# Minibinder substitutions against a Planctomycetota anti-sigma factor antagonist

The target is an anti-sigma factor antagonist from Planctomycetota.

Target sequence: MPYSLSKHGAAVVAHLTGTVSGSDWVKLIDDLDELIGRGPSRVVLDLTDLESIDSSGLGSIVQLVSRCRMRGSAVGIANPNAFVTGVLEVTRLDQWIGVSKTVDQAIADVGMTS

Starting binder sequence: SKSREIRLEEDEDGDDVLRVVYDGDDKHYDAEVKMSSPSFRDEAVELLMEVYDLSEEQAARGLEIMIEAYRELRRQQ

In silico complex, binder last:
């Protein structure tokens, strides 16, 4: 899974592309841990260029969100396409993870979430 | 601006259902489709196409993913 990480003030944005698989998430989580360090942080998953996701990828998102929340980090999702939006809503993951239409809005939302 | 609630869930009788409440510009849905129904796939695909503006192929593929994820998440609960 191609991805890139960037800092936007106190938030880290992970830009994902292609299709998410379980093994790619281990690398992403390790890179996030290195970038964020030990303290709570704000994480945004930018799904602007993510074409599809399968059940394995959904499980990986759940793991990522759970790990971030255990260390006090807020996590949000930005700009999923209609297909990914439907998957998140039907599985109720949208209620558990905040979803925003733009990266900027997601950054603002995680800054307000405790 | 439209409200929607579309989810796979278990009803009061323990049956798995697709629950839809959708209030769009021209159409209203308030429906519950049992996964055990012979027409479930056709009905669910049509609802997903309408609610999310998906092609039939996208809705069918998405439905398979949604069902698999639903069953996996429930096994972990």
């Amino acid at each position: 899974m191609p991805y890139s990480l960037s800092k936007h003030g106190a938030a880290v944005v992970a830009h994902l592309t292609g299709t998410v698989s379980g093994s790619d998430w281990v690398k992403l989580i390790d890179d996030l841990d290195e970038l964020i360090g030990r303290g709570p942080s704000r994480v945004v998953l930018d799904l602007t260029d993510l074409e599809s996701i399968d059940s394995s990828g959904l499980g990986s998102i759940v793991q990522l969100v759970s790990r971030c929340r255990m260390r006090g980090s807020a996590v949000g999702i930005a700009n999923p396409n209609a297909f990914v939006t439907g998957v998140l809503e039907v599985t109720r993951l949208d209620q558990w993870i905040g979803v925003s239409k733009t990266v900027d809005q997601a950054i603002a939302d995680v800054g307000m979430t405790s | 601006s439209k409200s929607r609630e579309i989810r796979l869930e278990e009803d009061e009788d323990g049956d798995d259902v697709l629950r839809v409440v959708y209030d769009g510009d021209d159409k209203h849905y308030d429906a519950e489709v049992k996964m055990s129904s012979p027409s479930f796939r056709d009905e669910a695909v049509e609802l997903l196409m309408e609610v999310y503006d998906l092609s039939e192929e996208q809705a069918a593929r998405g439905l398979e993913i949604m069902i698999e994820a639903y069953r996996e998440l429930r096994r972990q609960q």

All structures and binding effects described here are computed, and only experiments could confirm them.

## The binder's first strand and second helix

The first variant has glutamate in place of the binder's Arg7 and tyrosine in place of Leu73, and it is a poorer predicted binder than the starting design. Arg7 lies along the target's Arg92 and Gln95, forms a salt bridge with Asp94 and hydrogen-bonds to the backbone of Glu89, while Leu73 only grazes the target's Thr91. Glutamate might suit the positive Arg92 but would repel Asp94. The variant has no reliable modelled pose, so neither substitution can be singled out.

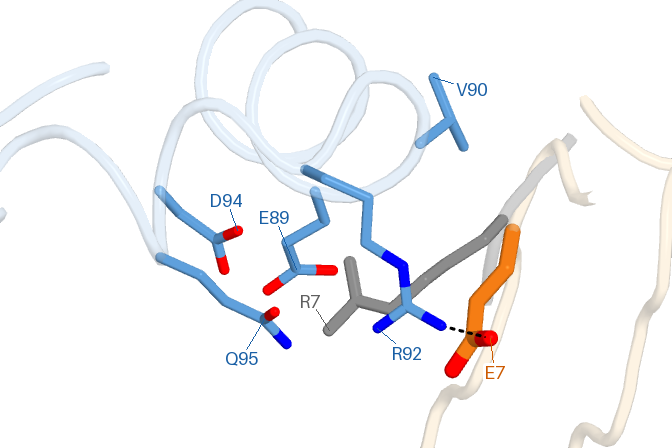
Glutamate in place of Arg7 near the target's Glu89, Arg92 and Asp94, with the old side chain in gray, the new one in orange and target residues in blue. Each close-up shows one of several predicted models, with close polar atoms joined by dashes; a bond that most other predictions lack is treated as absent in the text.

With phenylalanine in place of Leu8, glutamine in place of Glu9 and methionine in place of Leu73, predicted affinity decreases. Leu8 rests against the target's Val90 and shares a backbone hydrogen bond with it, and Glu9 forms a salt bridge with the target's Arg92. A bulkier ring and a lost charge could each matter, but the new placement is too uncertain to tell. The starting design is retained.

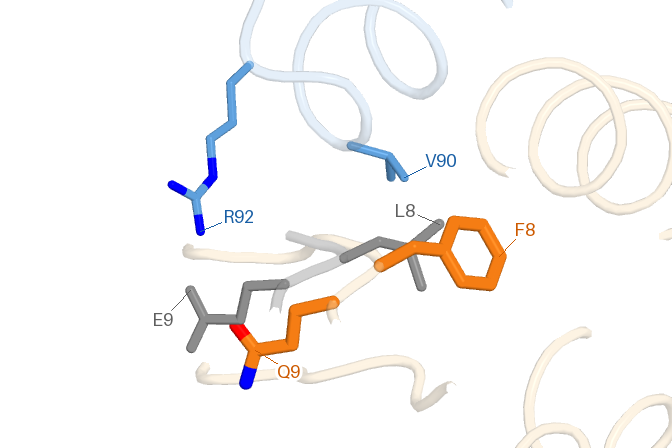
Phenylalanine in place of Leu8 and glutamine in place of Glu9, with the target's Val90 and Arg92.

Phenylalanine in place of Ala69, in the second helix, makes the modelled interaction much stronger. The alanine only just reaches the target's Ser55, Leu58 and Thr91, whereas the ring settles against Leu58, Thr91 and Leu93. It probably fills a largely hydrophobic hollow that a methyl group leaves empty. This variant becomes the best design so far.

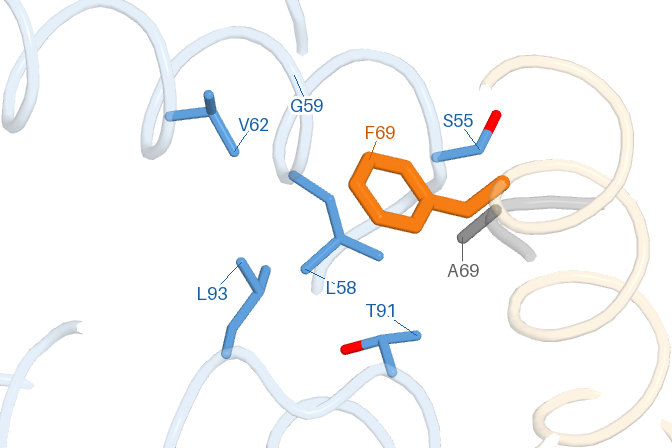
Phenylalanine in place of Ala69 among the target's Leu58, Val62, Thr91 and Leu93.

## Around the target's Glu89 and Val90

Tryptophan in place of Ile6 gives a much poorer predicted binder than the Phe69 design. Ile6, on the first strand, makes a hydrophobic contact with the target's Val90. The tryptophan variant cannot be placed with confidence, which suggests that its double ring is too bulky here.

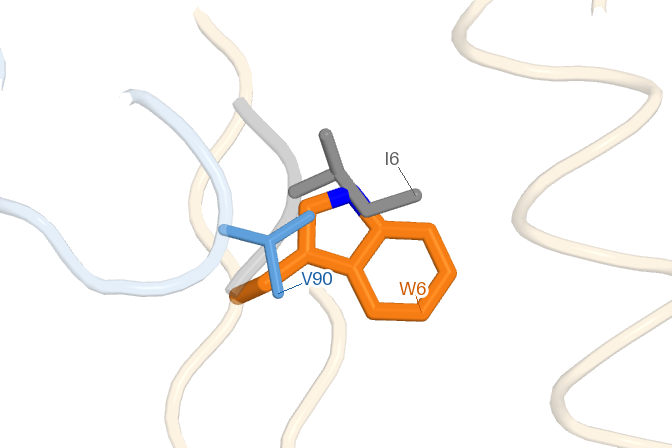
Tryptophan in place of Ile6 beside the target's Val90.

Serine in place of the binder's Tyr52 is predicted to be severely damaging. This first-helix tyrosine lies against the target's Gly86 and Glu89 and hydrogen-bonds to Glu89. Serine keeps a hydroxyl but is probably too short to make that bond or to cover the flat surface at the glycine. No dependable pose emerges.

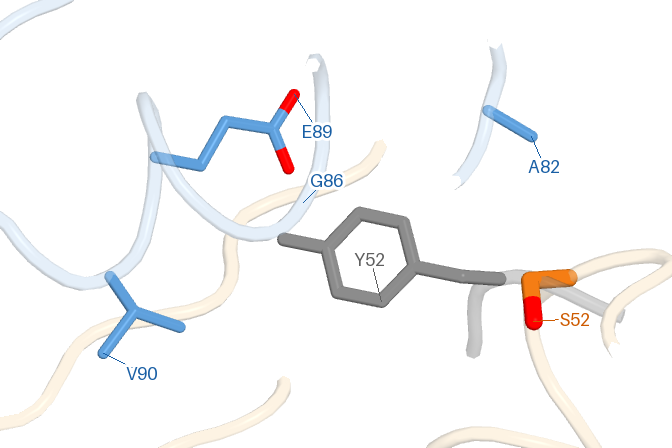
Serine in place of Tyr52, with the target's Gly86, Glu89 and Val90.

A variant with glutamate in place of Ile6, aspartate in place of Leu18 and alanine in place of Ile65 is far less likely to bind, by the model, and its position on the target is unresolved. Ile6 contacts the target's Val90, which Leu18 on the second strand also brushes, and Ile65 meets the target's Asp54 and Phe83. Two charges near a hydrophobic valine and a shortened helix side chain are all plausible liabilities.

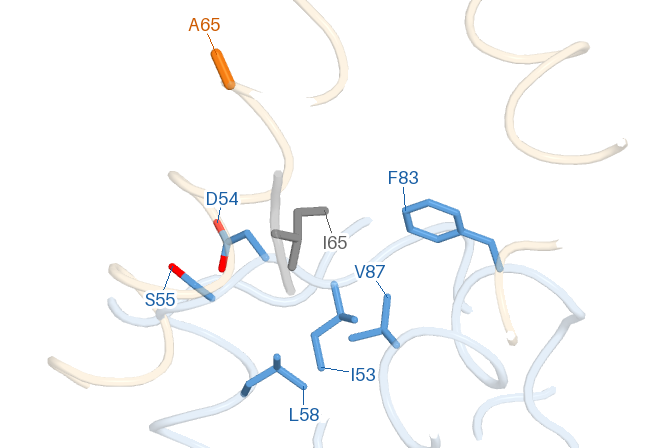
Alanine in place of Ile65 near the target's Asp54, Phe83 and Val87, with the variant laid onto the earlier design's pose.

Methionine in place of Leu48 causes a large decrease in predicted affinity and leaves no trustworthy pose. This first-helix leucine has only marginal contact with the target's Val90, so the contacts do not explain the size of the effect.

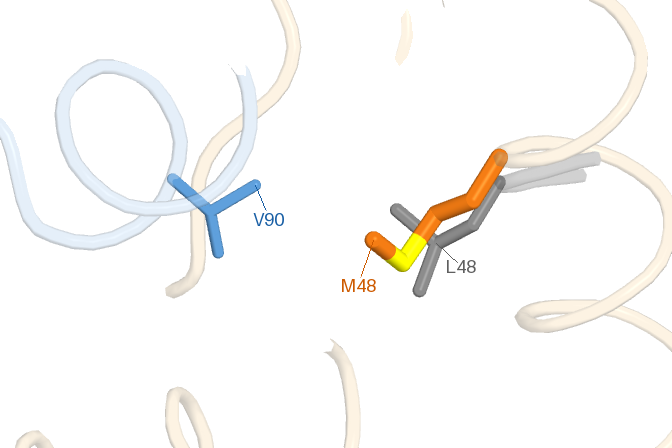
Methionine in place of Leu48 near the target's Val90.

## The binder's Leu8 and the target's Phe83 patch

With proline in place of Leu8, valine in place of Leu54 and leucine in place of Arg61, the modelled interaction gets much weaker. Proline lacks an amide hydrogen and could disrupt the backbone pairing of Leu8 with the target's Val90. Valine shortens a loop residue that covers the target's Ala82 and Phe83, and Arg61 has only a glancing contact with Phe83. The complex is not confidently modelled, and the three effects cannot be separated.

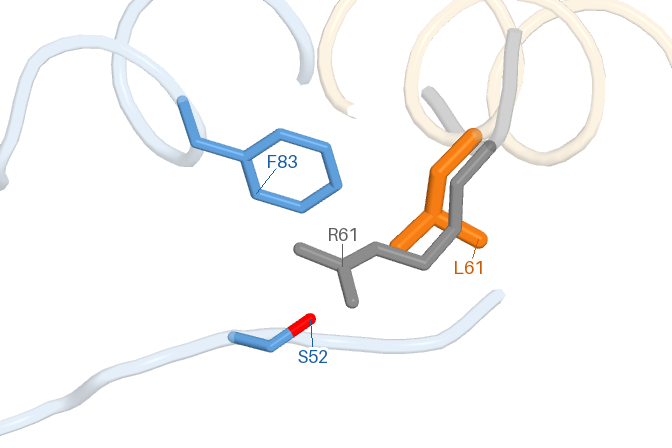
Leucine in place of Arg61 near the target's Ser52 and Phe83, with the variant laid onto the earlier design's pose.

Isoleucine in place of Leu8, on its own, makes a far poorer predicted binder with no reliable placement. Isoleucine matches leucine in size and can form the same backbone bond, but it branches closer to the main chain. The fit against the target's Val90 may therefore depend on leucine's exact shape, which is consistent with the phenylalanine and proline variants.

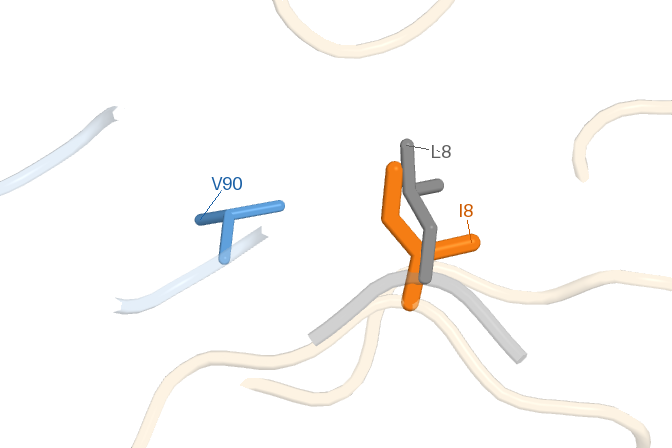
Isoleucine in place of Leu8 beside the target's Val90.

Tryptophan in place of Arg61, together with serine in place of Glu68, is predicted to be highly damaging. In the second helix, Arg61 skims the target's Phe83 and Glu68 rests against the target's Ser55. One substitution adds bulk and the other removes reach, but no credible pose shows which matters.

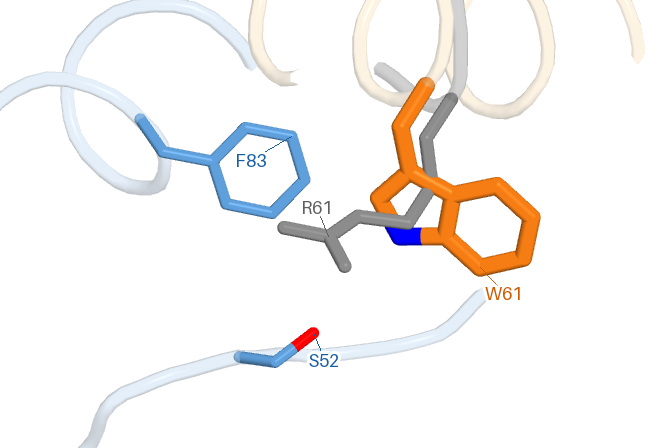
Tryptophan in place of Arg61, with the target's Ser52 and Phe83.

With phenylalanine in place of Leu54, predicted affinity decreases. The ring keeps the contact with the target's Phe83 but exchanges Ala82 for Gly86. Elsewhere, the binder's Glu5 gains a salt bridge with the target's Arg92, and the binder's Tyr52 and Gln58 gain contacts with Val90 and Phe83, respectively. However, the binder's Met66 leaves Gly86, and Leu8 loses both its backbone bond and its side-chain contact with Val90. The larger residue appears to shift the binder at the expense of that strand contact.

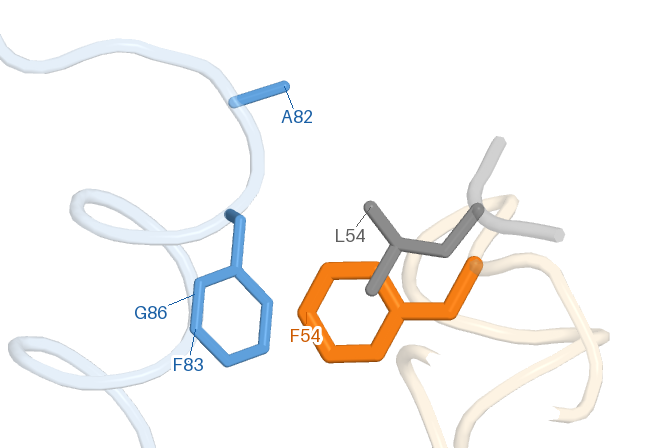
Phenylalanine in place of Leu54, with the target's Ala82, Phe83 and Gly86.

## Along the binder's two helices

Histidine in place of Met66 makes the design much less likely to bind, by the model. The flexible methionine lies across the target's Gly86, Val87 and Val90. The variant has no well-defined pose, and a rigid, polar ring may fit poorly against this close, nonpolar surface.

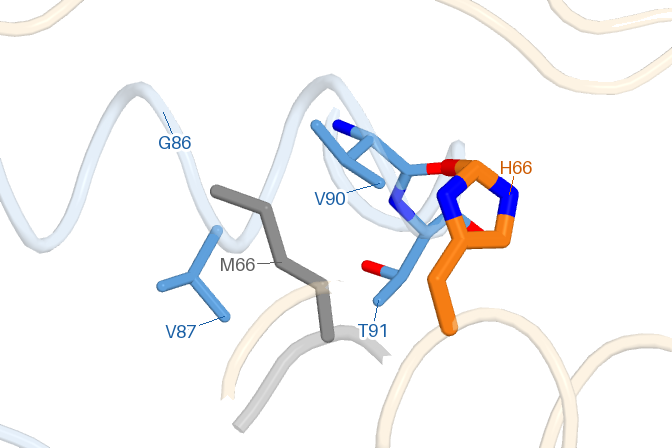
Histidine in place of Met66 near the target's Gly86, Val87 and Val90.

The modelled interaction gets far weaker with histidine in place of Tyr52 and leucine in place of Phe69, and the placement becomes uncertain. Histidine may not reproduce the tyrosine's hydrogen bond to the target's Glu89, and leucine offers less surface to the target's Leu58, Thr91 and Leu93. Both readings agree with the earlier single substitutions at these positions, though neither is isolated here.

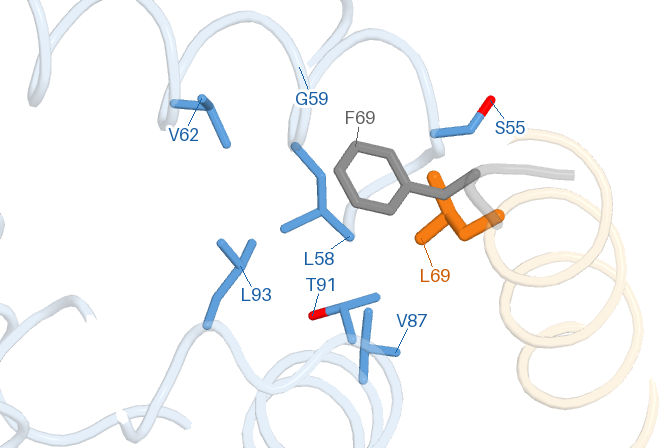
Leucine in place of Phe69 among the target's Leu58, Val62, Thr91 and Leu93.

Glutamate in place of Arg7, combined with tryptophan in place of Arg61, gives a much poorer predicted binder that lacks a convincing pose. In the best design so far, Arg7 lies against the target's Val90 and Arg92 despite sharing the latter's charge, and Arg61 is at the edge of the target's Phe83. Each substitution has now appeared in two unfavorable variants, but never alone.

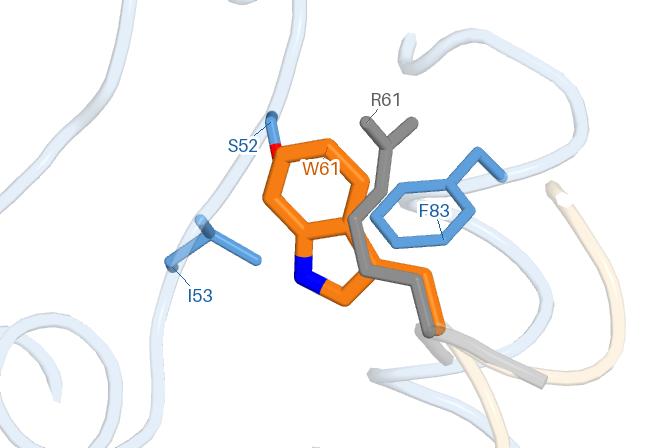
Tryptophan in place of Arg61 near the target's Ser52, Ile53 and Phe83, with the variant laid onto the earlier design's pose.

Predicted affinity decreases sharply with serine in place of Tyr52 and histidine in place of Ile65. The serine substitution alone already has a large predicted cost, so this result says little about histidine at a position that contacts the target's Asp54 and Phe83. The pose is again unresolved, and the design with only the Phe69 substitution remains the best so far.

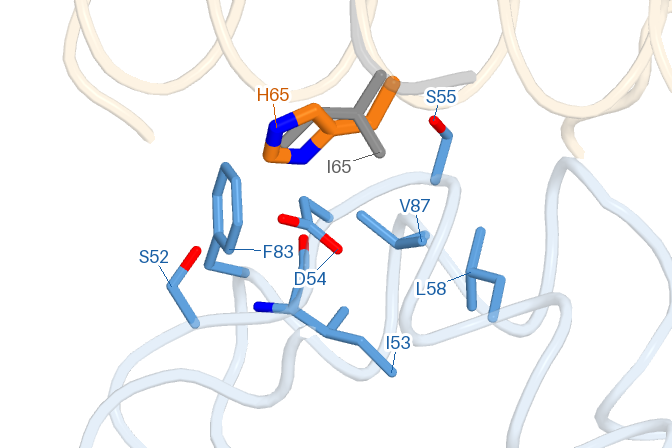
Histidine in place of Ile65 near the target's Asp54, Phe83 and Val87, with the variant laid onto the earlier design's pose.

## The target's Glu51 loop and Val90 face

Arginine in place of Gln58, with valine in place of Ile65, yields a better predicted binder. Gln58 scarcely reaches the target's Phe83, whereas arginine lies against that ring and hydrogen-bonds to the backbone of the target's Glu51. Val65 keeps the contact with the target's Asp54 and exchanges Phe83 for Val87. The long arginine may add a polar anchor while covering the surface that the smaller valine gives up, although their contributions are not separated. Both substitutions are carried forward.

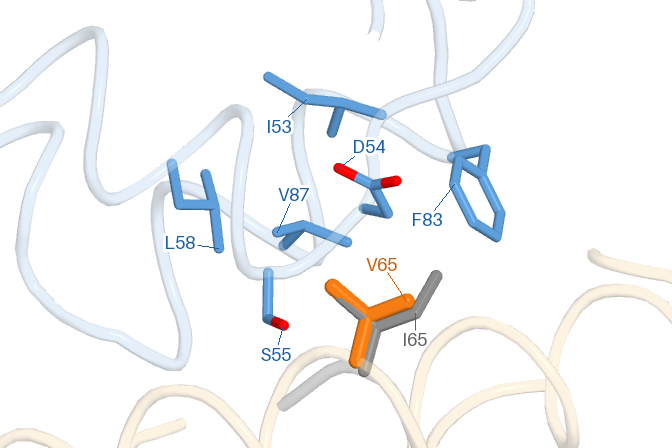
Valine in place of Ile65, with the target's Asp54, Phe83 and Val87.

A variant with phenylalanine in place of Arg7, asparagine in place of Asp13 and serine in place of Met66 is predicted to be advantageous, and all three substitutions are kept. Arg7 by this stage contacts only the target's Arg92. Phenylalanine removes that pairing of positive charges and lies against both Arg92 and Val90, which may account for the gain. The binder's loop residue 13 has no stable target contact before or after. Ser66 retains the target's Val90 but not Gly86 or Val87, and the binder's Ile6 loses its contact with Val90. Serine may be accommodated where histidine is not because it is small, but no substitution here is tested alone.

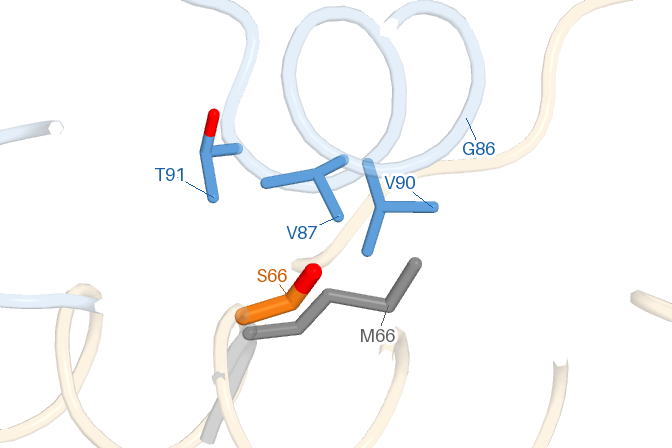
Serine in place of Met66 near the target's Gly86, Val87 and Val90.

## What the predictions favor

This variant is the best design overall, a far better predicted binder than the starting design, with a confidently modelled interface. Its substituted residues are Phe7, Asn13, Arg58, Val65, Ser66 and Phe69.

Final binder sequence: SKSREIFLEEDENGDDVLRVVYDGDDKHYDAEVKMSSPSFRDEAVELLMEVYDLSEERAARGLEVSIEFYRELRRQQ

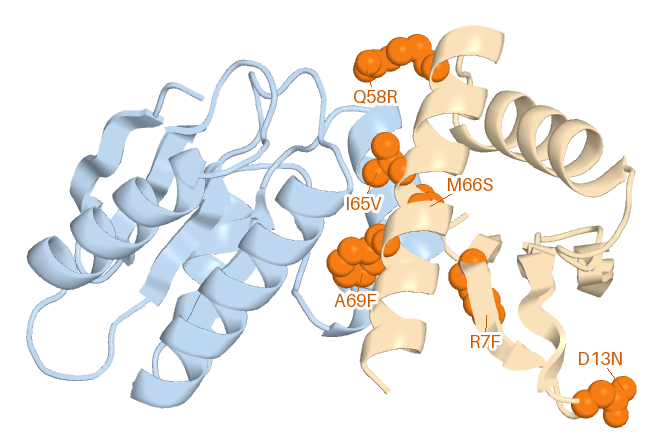
The final complex, with the target in pale blue, the binder in pale orange and the side chains that differ from the start as orange spheres.

The predictions most clearly favor a large hydrophobic ring at binder position 69, against the target's Leu58, Val62, Thr91 and Leu93. They also favor leucine at position 8, with its backbone bonded to the target's Val90, and tyrosine at position 52, covering the target's Gly86 and hydrogen-bonding to Glu89. Leucine is preferred to phenylalanine at position 54, over the target's Ala82 and Phe83.

Support from combined substitutions extends to an aromatic residue at position 7 beside the target's Val90 and Arg92, arginine at 58 reaching the Glu51 backbone, and valine at 65 against Asp54 and Val87. The binder's Arg4 and Glu68 supply polar contacts to the target's Glu89 and Ser55, respectively.

The predictions argue against shortening the binder's Tyr52, reshaping Leu8 or Leu48, and placing tryptophan at position 6 or histidine at 66. Around the target's Val90, even conservative substitutions can carry a large predicted cost.